Target sequence, a DUF1492 domain-containing protein from Lachnoanaerobaculum: MNSAKAELMEVRRLCLKIYQLTREKEALLGITKKTSSNERVQTSAGNGGIEAVVVERERIQKNIDKTVSLYMNKRQQIIDRIHRTDKEAYIQVLYKRYIEGKKYEEMKREMHYEVSYLKKLHGKALNAYTNVMDKE

Starting antibody Fv sequence: VH: QVQLVQSGSELKKPGASVKVSCKASGYTSTDDYIHWVRQAPGQGLEWMGWIYTETDYPTYADDFKGRFVFSLDTSVSTAYLQISSLKAEDTAVYYCARGKNQPNLLAYWGQGTLVTVSS VL: DIVMTQSPLSLPVTPGEPASISCKSSQSLGQAYIGLQYLAWYLQKPGQSPQLLIYWASRRFSGVPDRFSGSGSGTDFTLKISRVEAEDVGVYYCKQFLYLPAFGQGTKLEIK

Structure prediction before any mutation:
């Protein structure tokens, strides 16, 4: 994977990490709701009760916040470089692909290009992005 | 606390040039971008662009490509906005701004610099 | 370019009453996976520089009173002030930051 695509894909990896952490937190929210109901009717046992779940949700929330910060900083670098490709078609393709996270079929509908042309345009945009990185 | 201190007001004639400064002081946030924002008299805020402090590379909004130039002097922690071939419609307050912990969340603003262009 | 449209442009309010400002974007400001909305609100009080109030559509910036709240997603966003105080007078701007930044036209909040 060339360095341009690796950098652009890092934003997508950070998005997926935020998504996964959010799902883990929501799963614990379901456990918290269930345990709270049961604790009002039944006694909880040991250190694995509601307080442990609440602490783990807080830890996950802190990791989400840190990851969002990393994502926003990386995204800013990528946006800056995308705009330095200095051709509207390249900027649009890279934005839709990596910032908006859209698939080619969505891009066809929005940009009014065939998928085969979008793939070719994407390749040219990656080359332009690489040239921006090399000049740094 | 980060502070952004801008140069004083300017009175210019059409065709002249002006250079507005924006000096950063205090603890610097993690945001490496300095934004410029225009506000014409009685009008709203217009985002003009940003400059990336690590590369000195400016990005301009479409309406500000041409006569508007962003630059930096990192030795004195100062960003500059230069406007050439001034027109009456360039009369405005010009702000610099930057983020605190996240980019584009413009938490720190300069006090603004009034540039007046009149015959 | 993305267009940000605010309404109303002028909002006279009696102190103690609620206020509501709408902001609409020409494109969605949401990211599919992470639920973040790339919308911020700023207040410019008379004679002052703008100040950040709300980011991520609904998160209050440090020091902002809880009478200010933001909501919305996609293309439609709202800023609410539960009880307007005299110090809330000024012009309110929404700003998107999913793309290169763009401000709305502003909403001038005045005391009747």
């Amino acid at each position: 994977m060339n360095s341009a695509k690796a950098e652009l894909m890092e934003v997508r990896r950070l998005c997926l990490k935020i998504y996964q952490l959010t799902r883990e937190k929501e799963a614990l929210l379901g456990i918290t709701k269930k345990t709270s109901s049961n604790e009002r009717v039944q006694t909880s046992a040991g250190n694995g009760g509601i307080e442990a779940v609440v602490v783990e949700r807080e830890r996950i929330q802190k990791n989400i916040d840190k990851t969002v910060s990393l994502y926003m900083n990386k995204r800013q670098q990528i946006i800056d470089r995308i705009h330095r490709t200095d051709k509207e078609a390249y900027i649009q393709v890279l934005y839709k692909r990596y910032i908006e996270g859209k698939k080619y079929e969505e891009m066809k509908r929005e940009m009014h290009y065939e998928v085969s042309y979008l793939k070719k345009l994407h390749g040219k945009a990656l080359n332009a992005y690489t040239n921006v990185m090399d000049k740094e | 606390q980060v502070q952004l201190v801008q140069s004083g007001s300017e009175l210019k004639k059409p065709g002249a040039s002006v250079k507005v400064s924006c000096k950063a002081s205090g603890y610097t946030s993690t945001d490496d971008y300095i934004h410029w924002v225009r506000q014409a008299p009685g009008q709203g805020l217009e985002w003009m662009g940003w400059i990336y402090t690590e590369t000195d590379y400016p990005t301009y909004a479409d309406d500000f490509k041409g006569r508007f130039v962003f630059s930096l002097d990192t030795s004195v922690s100062t960003a500059y906005l230069q406007i050439s071939s001034l027109k009456a419609e360039d009369t405005a307050v010009y702000y610099c701004a930057r983020g605190k912990n996240q980019p584009n969340l413009l938490a720190y603003w300069g006090q603004g610099t009034l540039v007046t262009v009149s015959s | 370019d993305i267009v940000m449209t605010q309404s109303p442009l002028s909002l006279p309010v009696t102190p103690g009453e609620p206020a509501s400002i709408s902001c609409k974007s020409s494109q969605s400001l949401g990211q599919a996976y992470i639920g973040l909305q790339y919308l911020a609100w700023y207040l410019q009080k008379p004679g002052q520089s703008p100040q950040l109030l709300i980011y991520w559509a609904s998160r209050r910036f440090s020091g902002v009173p809880d009478r200010f709240s933001g909501s919305g997603s996609g293309t439609d966003f709202t800023l609410k002030i539960s009880r307007v105080e005299a110090e809330d007078v000024g012009v309110y701007y929404c700003k998107q930051f999913l793309y290169l930044p763009a401000f709305g036209q502003g909403t001038k909040l005045e005391i009747k």

The site is almost entirely helical. It comprises Cys15, Ile18, Tyr19 and Thr22, a long face from Gln61 to Arg84, Tyr95, Ile99 and Glu100, and the loop residue Glu136. Initially, VH lies mainly against Gln76 and Asp80, while VL covers the surface around Tyr71, Met72 and Arg75.

Binder residues are marked VH or VL, and unmarked residues belong to the target; numbering is sequential along each chain. All structures and effects on binding are computational predictions, not measurements. Each step is compared with the reference, the best design up to that point.

## Step 1: VL 35 and 38

With VL Gly35Pro + Tyr38Phe, predicted affinity rises. In CDR-L1, VL Gly35 has no steady contact, whereas proline packs on Thr22 and may stiffen the loop. VL Phe38 lacks the hydroxyl that bonded to Tyr71 and packs on Met72 and Arg75 instead of Tyr71 and Arg75. Arg75 exchanges a hydrogen bond with the VL Phe97 backbone for one with VL Gln31. Added nonpolar contact plausibly outweighs the lost hydroxyl. Both changes are carried forward.

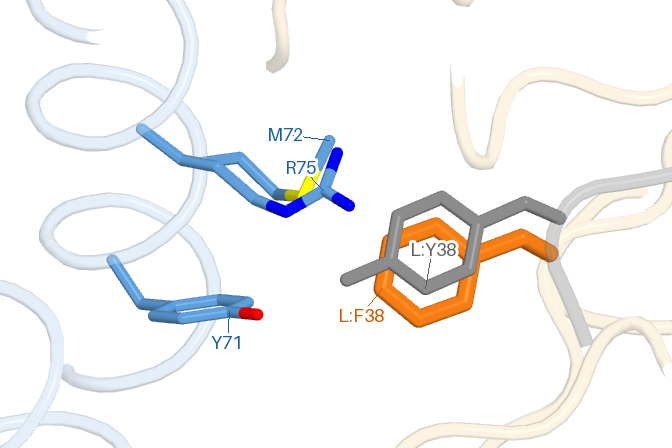
VL Tyr38Phe beside Tyr71, Met72 and Arg75, with the old side chain gray, the new one orange and target residues blue. Here and below, any dashes link polar atoms that lie close in one sampled model; a bond that most other predictions lack is treated as absent in the text.

## Step 2: VH 29 and VL 34

The VH Ser29Phe + VL Ile34Phe form is predicted to perform better than the reference. VH 29, in CDR-H1, has no steady target contact in either form. VL Phe34 meets the same Cys15, Ile18 and Tyr71 as isoleucine, while VL Tyr33 leaves Cys15. The larger ring may fill this hydrophobic patch more fully, although an indirect effect of VH Phe29 cannot be excluded. The pair joins the reference.

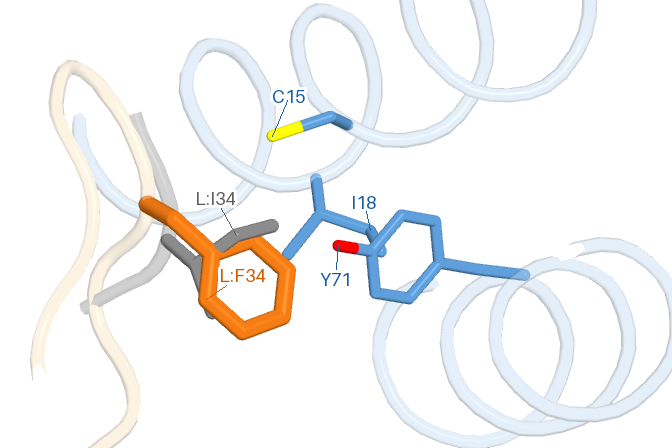
VL Ile34Phe with target Cys15, Ile18 and Tyr71.

## Step 3: VH 33 and VL 97

For VH Tyr33Glu + VL Phe97Ile, computed affinity is greatly decreased. VH Tyr33 packs on Gln76 and Asp80, but glutamate makes no steady contact, perhaps because Asp80 repels it. In CDR-L3, VL Ile97 only grazes Met72, on which the phenylalanine rested. VH Trp50 also loses its Ile79 contact and its hydrogen bond to Asp80. Neither change is kept.

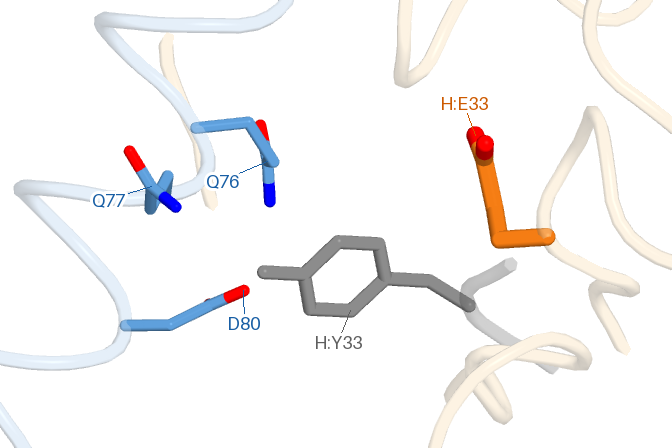
VH Tyr33Glu with target Gln76, Gln77 and Asp80.

## Step 4: VL 34 and 38

VL Phe34Ile + Phe38Tyr is predicted to be detrimental to binding. These reversions restore the hydrogen bond from VL 38 to Tyr71 and leave the partners of VL 34 unchanged, but VL Pro35 loses Ile18. The recovered bond apparently does not compensate for poorer nonpolar fit. Both phenylalanines stay.

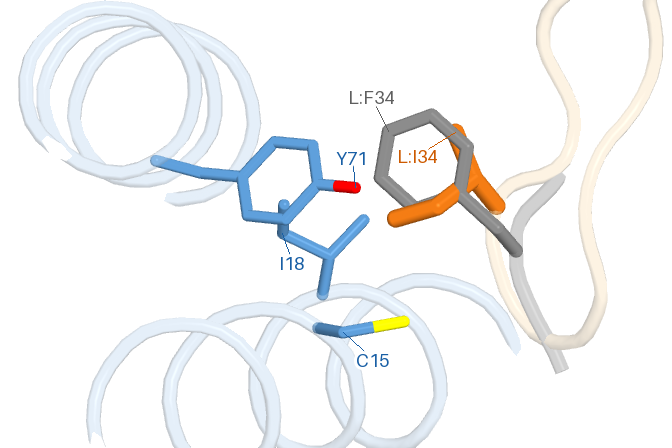
VL Phe34Ile with target Cys15, Ile18 and Tyr71.

## Step 5: VH 33 and 55

Upon VH Tyr33Ser + Thr55Gln, the complex is expected to form about as readily. VH Ser33 replaces ring packing on Gln76 and Asp80 with a hydrogen bond to Gln76. In CDR-H2, VH Gln55 keeps the Glu136 contact and reaches Arg84. VH Tyr52 now packs on Gln76 and Asp80, possibly standing in for the missing ring, although VH Trp50 loses its bond to Asp80. The reference is unchanged.

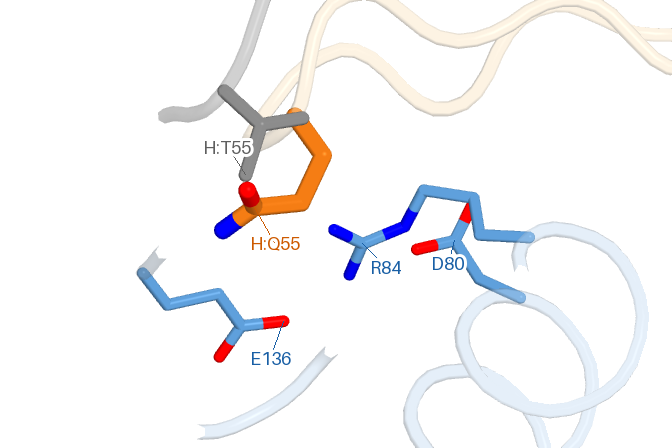
VH Thr55Gln with target Asp80, Arg84 and Glu136.

## Step 6: VH 33 and VL 35

VH Tyr33Gln + VL Pro35Thr shifts predicted binding sharply for the worse. VH Gln33 retains Gln76 but not Asp80, VL Thr35 retains Thr22 but not Ile18, and VH Thr55 leaves Glu136. Since losing the VH 33 ring is tolerated in step 5, the proline may matter here, but the effects cannot be separated. The pair is discarded.

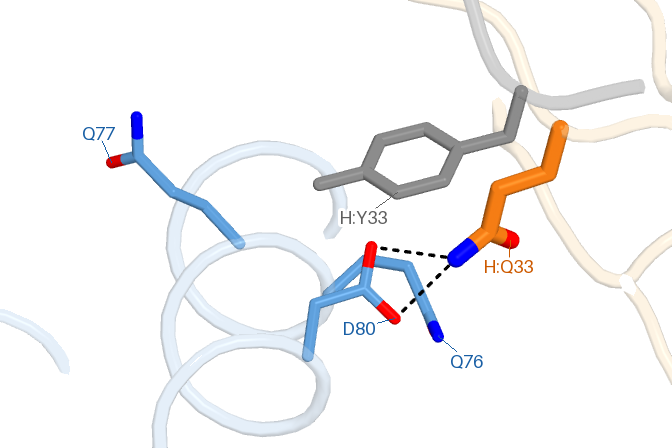
VH Tyr33Gln with target Gln76, Gln77 and Asp80.

## Step 7: VH 52 and VL 61

Introducing VH Tyr52Asn + VL Phe61Ala raises predicted affinity. VH Tyr52 only brushes Asp80, whereas asparagine hydrogen-bonds to it, and VH Tyr33 gains a bond to the same carboxylate. VL 61 has no steady target contact before or after. A compact donor beside Asp80 is the likelier explanation, though it is not tested alone. This variant becomes the reference.

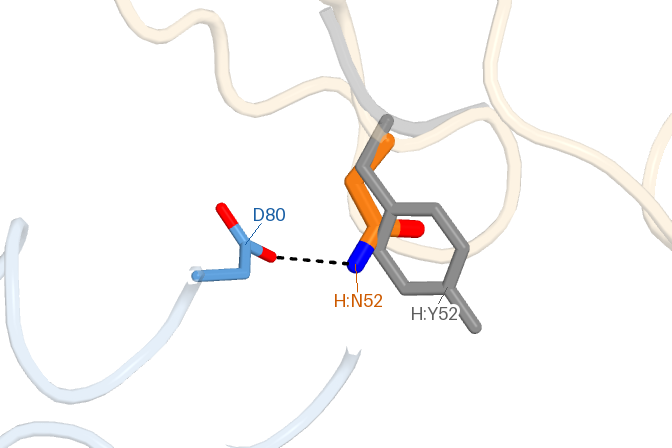
VH Tyr52Asn with target Asp80.

## Step 8: VL 38 and 100

The VL Phe38Trp + Leu100Ile form performs far worse than the reference in the model. VL Trp38 adds Tyr71 to the Met72 and Arg75 contacts, and VL Ile100, in CDR-L3, still packs on His83. Across the interface, however, VH Trp50 and VH Thr59 lose their hydrogen bonds to Asp80. The bulkier ring or the β-branched isoleucine may shift how the Fv sits. Both are dropped.

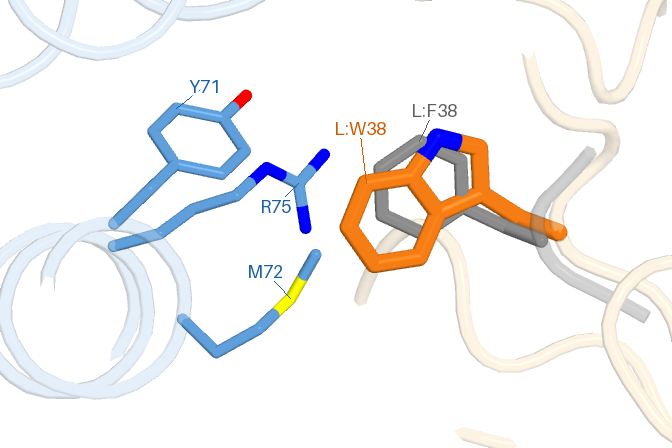
VL Phe38Trp with target Tyr71, Met72 and Arg75.

## Step 9: VH 101 and VL 98

For VH Asn101Asp + VL Leu98Lys, computed affinity roughly matches the reference. VH 101, in CDR-H3, only skims Ser69 either way. VL Lys98 keeps the backbone hydrogen bond to Arg75, which needs no particular side chain, and adds packing on Glu100. Arg75 switches from VL Gln31 to the VL Phe97 backbone, and VL Tyr99 loses Ile99. These exchanges seem to balance, and the reference stands.

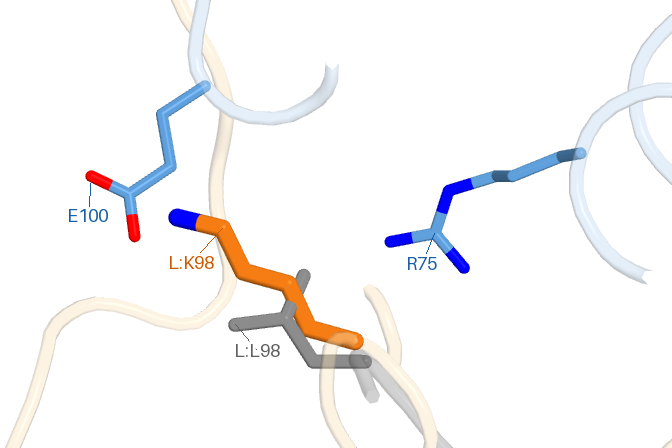
VL Leu98Lys with target Arg75 and Glu100.

## Step 10: VH 32 and VL 98

VH Asp32Tyr + VL Leu98Lys is predicted to be about neutral for binding. Neither residue at VH 32 contacts the target steadily. VL Lys98 again preserves the backbone bond to Arg75, this time without packing on Glu100, suggesting that the lysine offers no dependable gain. Neither change is adopted.

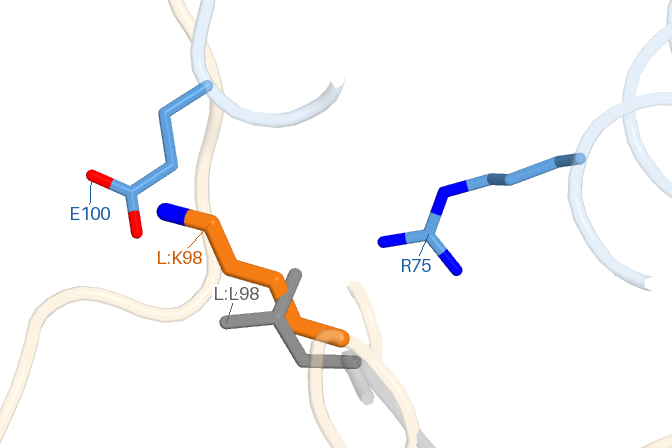
VL Leu98Lys with target Arg75 and Glu100.

## Step 11: VH 103 and VL 35

Upon VH Pro103Val + VL Pro35Ser, the complex is expected to form less readily. In CDR-H3, VH Pro103 packs on Met72, Asn73 and Gln76, while valine keeps only Met72. VL Ser35 loses both Ile18 and Thr22, and the bond from VH Thr59 to Asp80 disappears. Each proline probably supplies loop shape as well as contact surface, and both are retained.

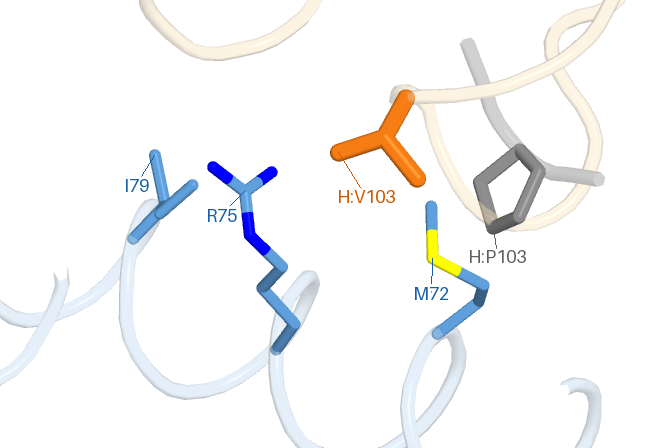
VH Pro103Val with target Met72, Arg75 and Ile79, the old binder laid onto the new pose.

## Step 12: VL 36 and 100

VL Leu36Tyr + Leu100Ser shifts predicted binding unfavorably. VL Leu36 packs on Val68, but the larger tyrosine only brushes Gln61, Ile64 and Val68. VL Ser100 seems too short to maintain packing on His83. VH Trp50 and VH Thr59 also loosen their hold around Gln76 and Asp80. The leucines stay.

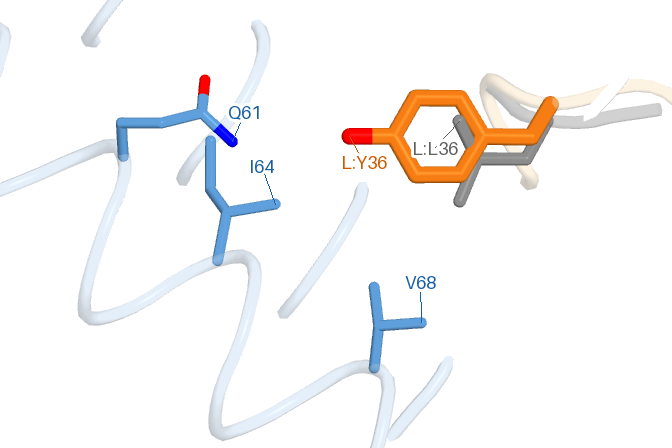
VL Leu36Tyr with target Gln61, Ile64 and Val68.

## Step 13: VL 38 and 100

With VL Phe38Leu + Leu100Lys, predicted affinity falls. VL Leu38 keeps Met72 but loses Arg75, against which a flat ring can lie. VL Lys100 still packs on His83, though it brings charge to a position held by a nonpolar residue. Either could be responsible, and neither is kept.

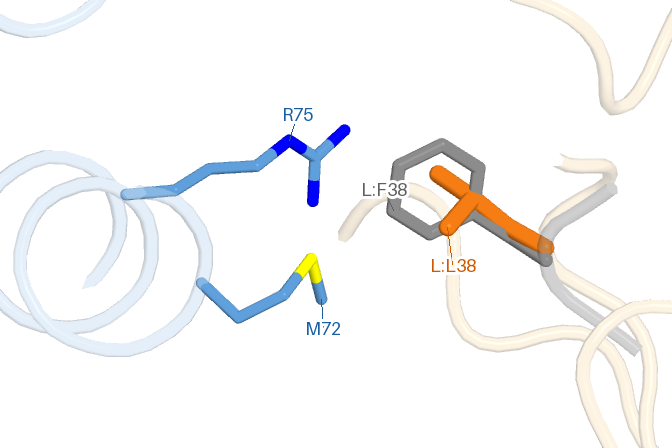
VL Phe38Leu with target Met72 and Arg75.

## Step 14: VL 34 and 38

The VL Phe34Ile + Phe38Tyr form, now built on the step 7 design, is predicted to perform worse than the reference. Both positions keep their packing partners, but VL Tyr38 makes no hydrogen bond to Tyr71, and VL Pro35 loses Ile18 and Thr22. Together with step 4, this suggests that the phenylalanine pair helps seat CDR-L1. The reference is retained.

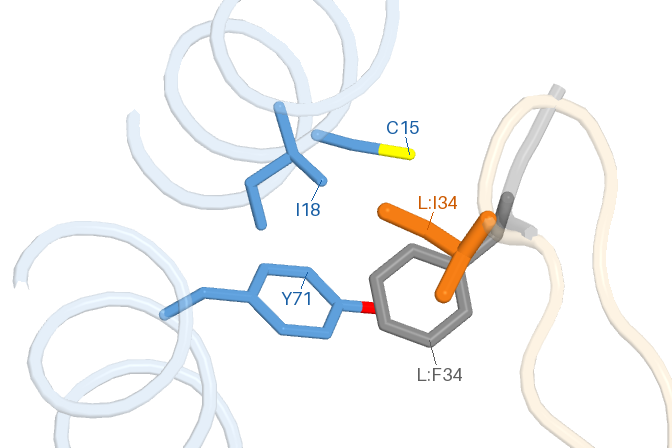
VL Phe34Ile with target Cys15, Ile18 and Tyr71.

## Step 15: VH 55 and 103

For VH Thr55Pro + Pro103Val, computed affinity is decreased. VH Pro55 preserves the Glu136 contact, but VH Val103 keeps only Gln76, losing Met72 and Asn73. VH Trp50 loses its packing on Asp80, and VH Thr59 its hydrogen bond there. As in step 11, valine covers less of the helix than proline, a plausible shared cause. The pair is not adopted.

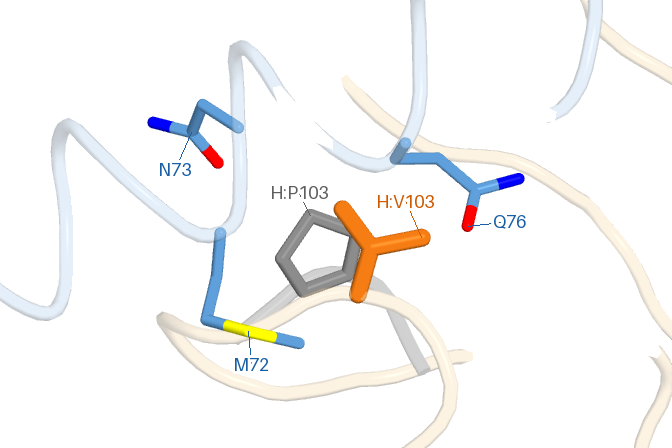
VH Pro103Val with target Met72, Asn73 and Gln76.

## Final design and target preferences

The best design overall is that of step 7, carrying VH Ser29Phe + Tyr52Asn and VL Ile34Phe + Gly35Pro + Tyr38Phe + Phe61Ala. Its interface is modelled with confidence, and it is predicted to bind far better than the starting Fv.

Final sequence: VH: QVQLVQSGSELKKPGASVKVSCKASGYTFTDDYIHWVRQAPGQGLEWMGWINTETDYPTYADDFKGRFVFSLDTSVSTAYLQISSLKAEDTAVYYCARGKNQPNLLAYWGQGTLVTVSS VL: DIVMTQSPLSLPVTPGEPASISCKSSQSLGQAYFPLQFLAWYLQKPGQSPQLLIYWASRRASGVPDRFSGSGSGTDFTLKISRVEAEDVGVYYCKQFLYLPAFGQGTKLEIK

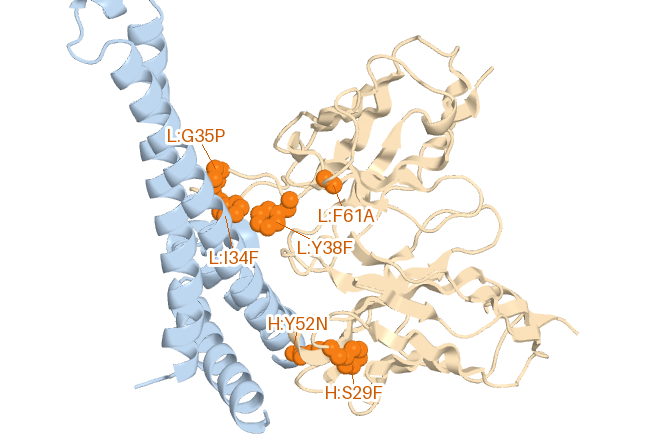
The final complex, with the target pale blue, the binder pale orange and side chains that differ from the start as orange spheres.

The predictions favor nonpolar packing by VL: phenylalanine at VL 34 against Cys15, Ile18 and Tyr71, proline at VL 35 against Ile18 and Thr22, and phenylalanine at VL 38 against Met72 and Arg75. VL Trp56 and VL Phe97 also cover Met72, while leucines at VL 36 and VL 100 meet Val68 and His83. On the VH side, they favor neutral hydrogen-bond donors around Asp80 (VH Tyr33, Trp50, Asn52 and Thr59) and proline at VH 103 across Met72, Asn73 and Gln76. VH 32, VH 101 and VL 98 appear tolerant of the substitutions tried.

Although every change is tested in a pair, the predictions argue against placing an acid next to Asp80, replacing the VL 35 or VH 103 proline, or exchanging VL Phe38 for a larger, more polar or nonaromatic side chain.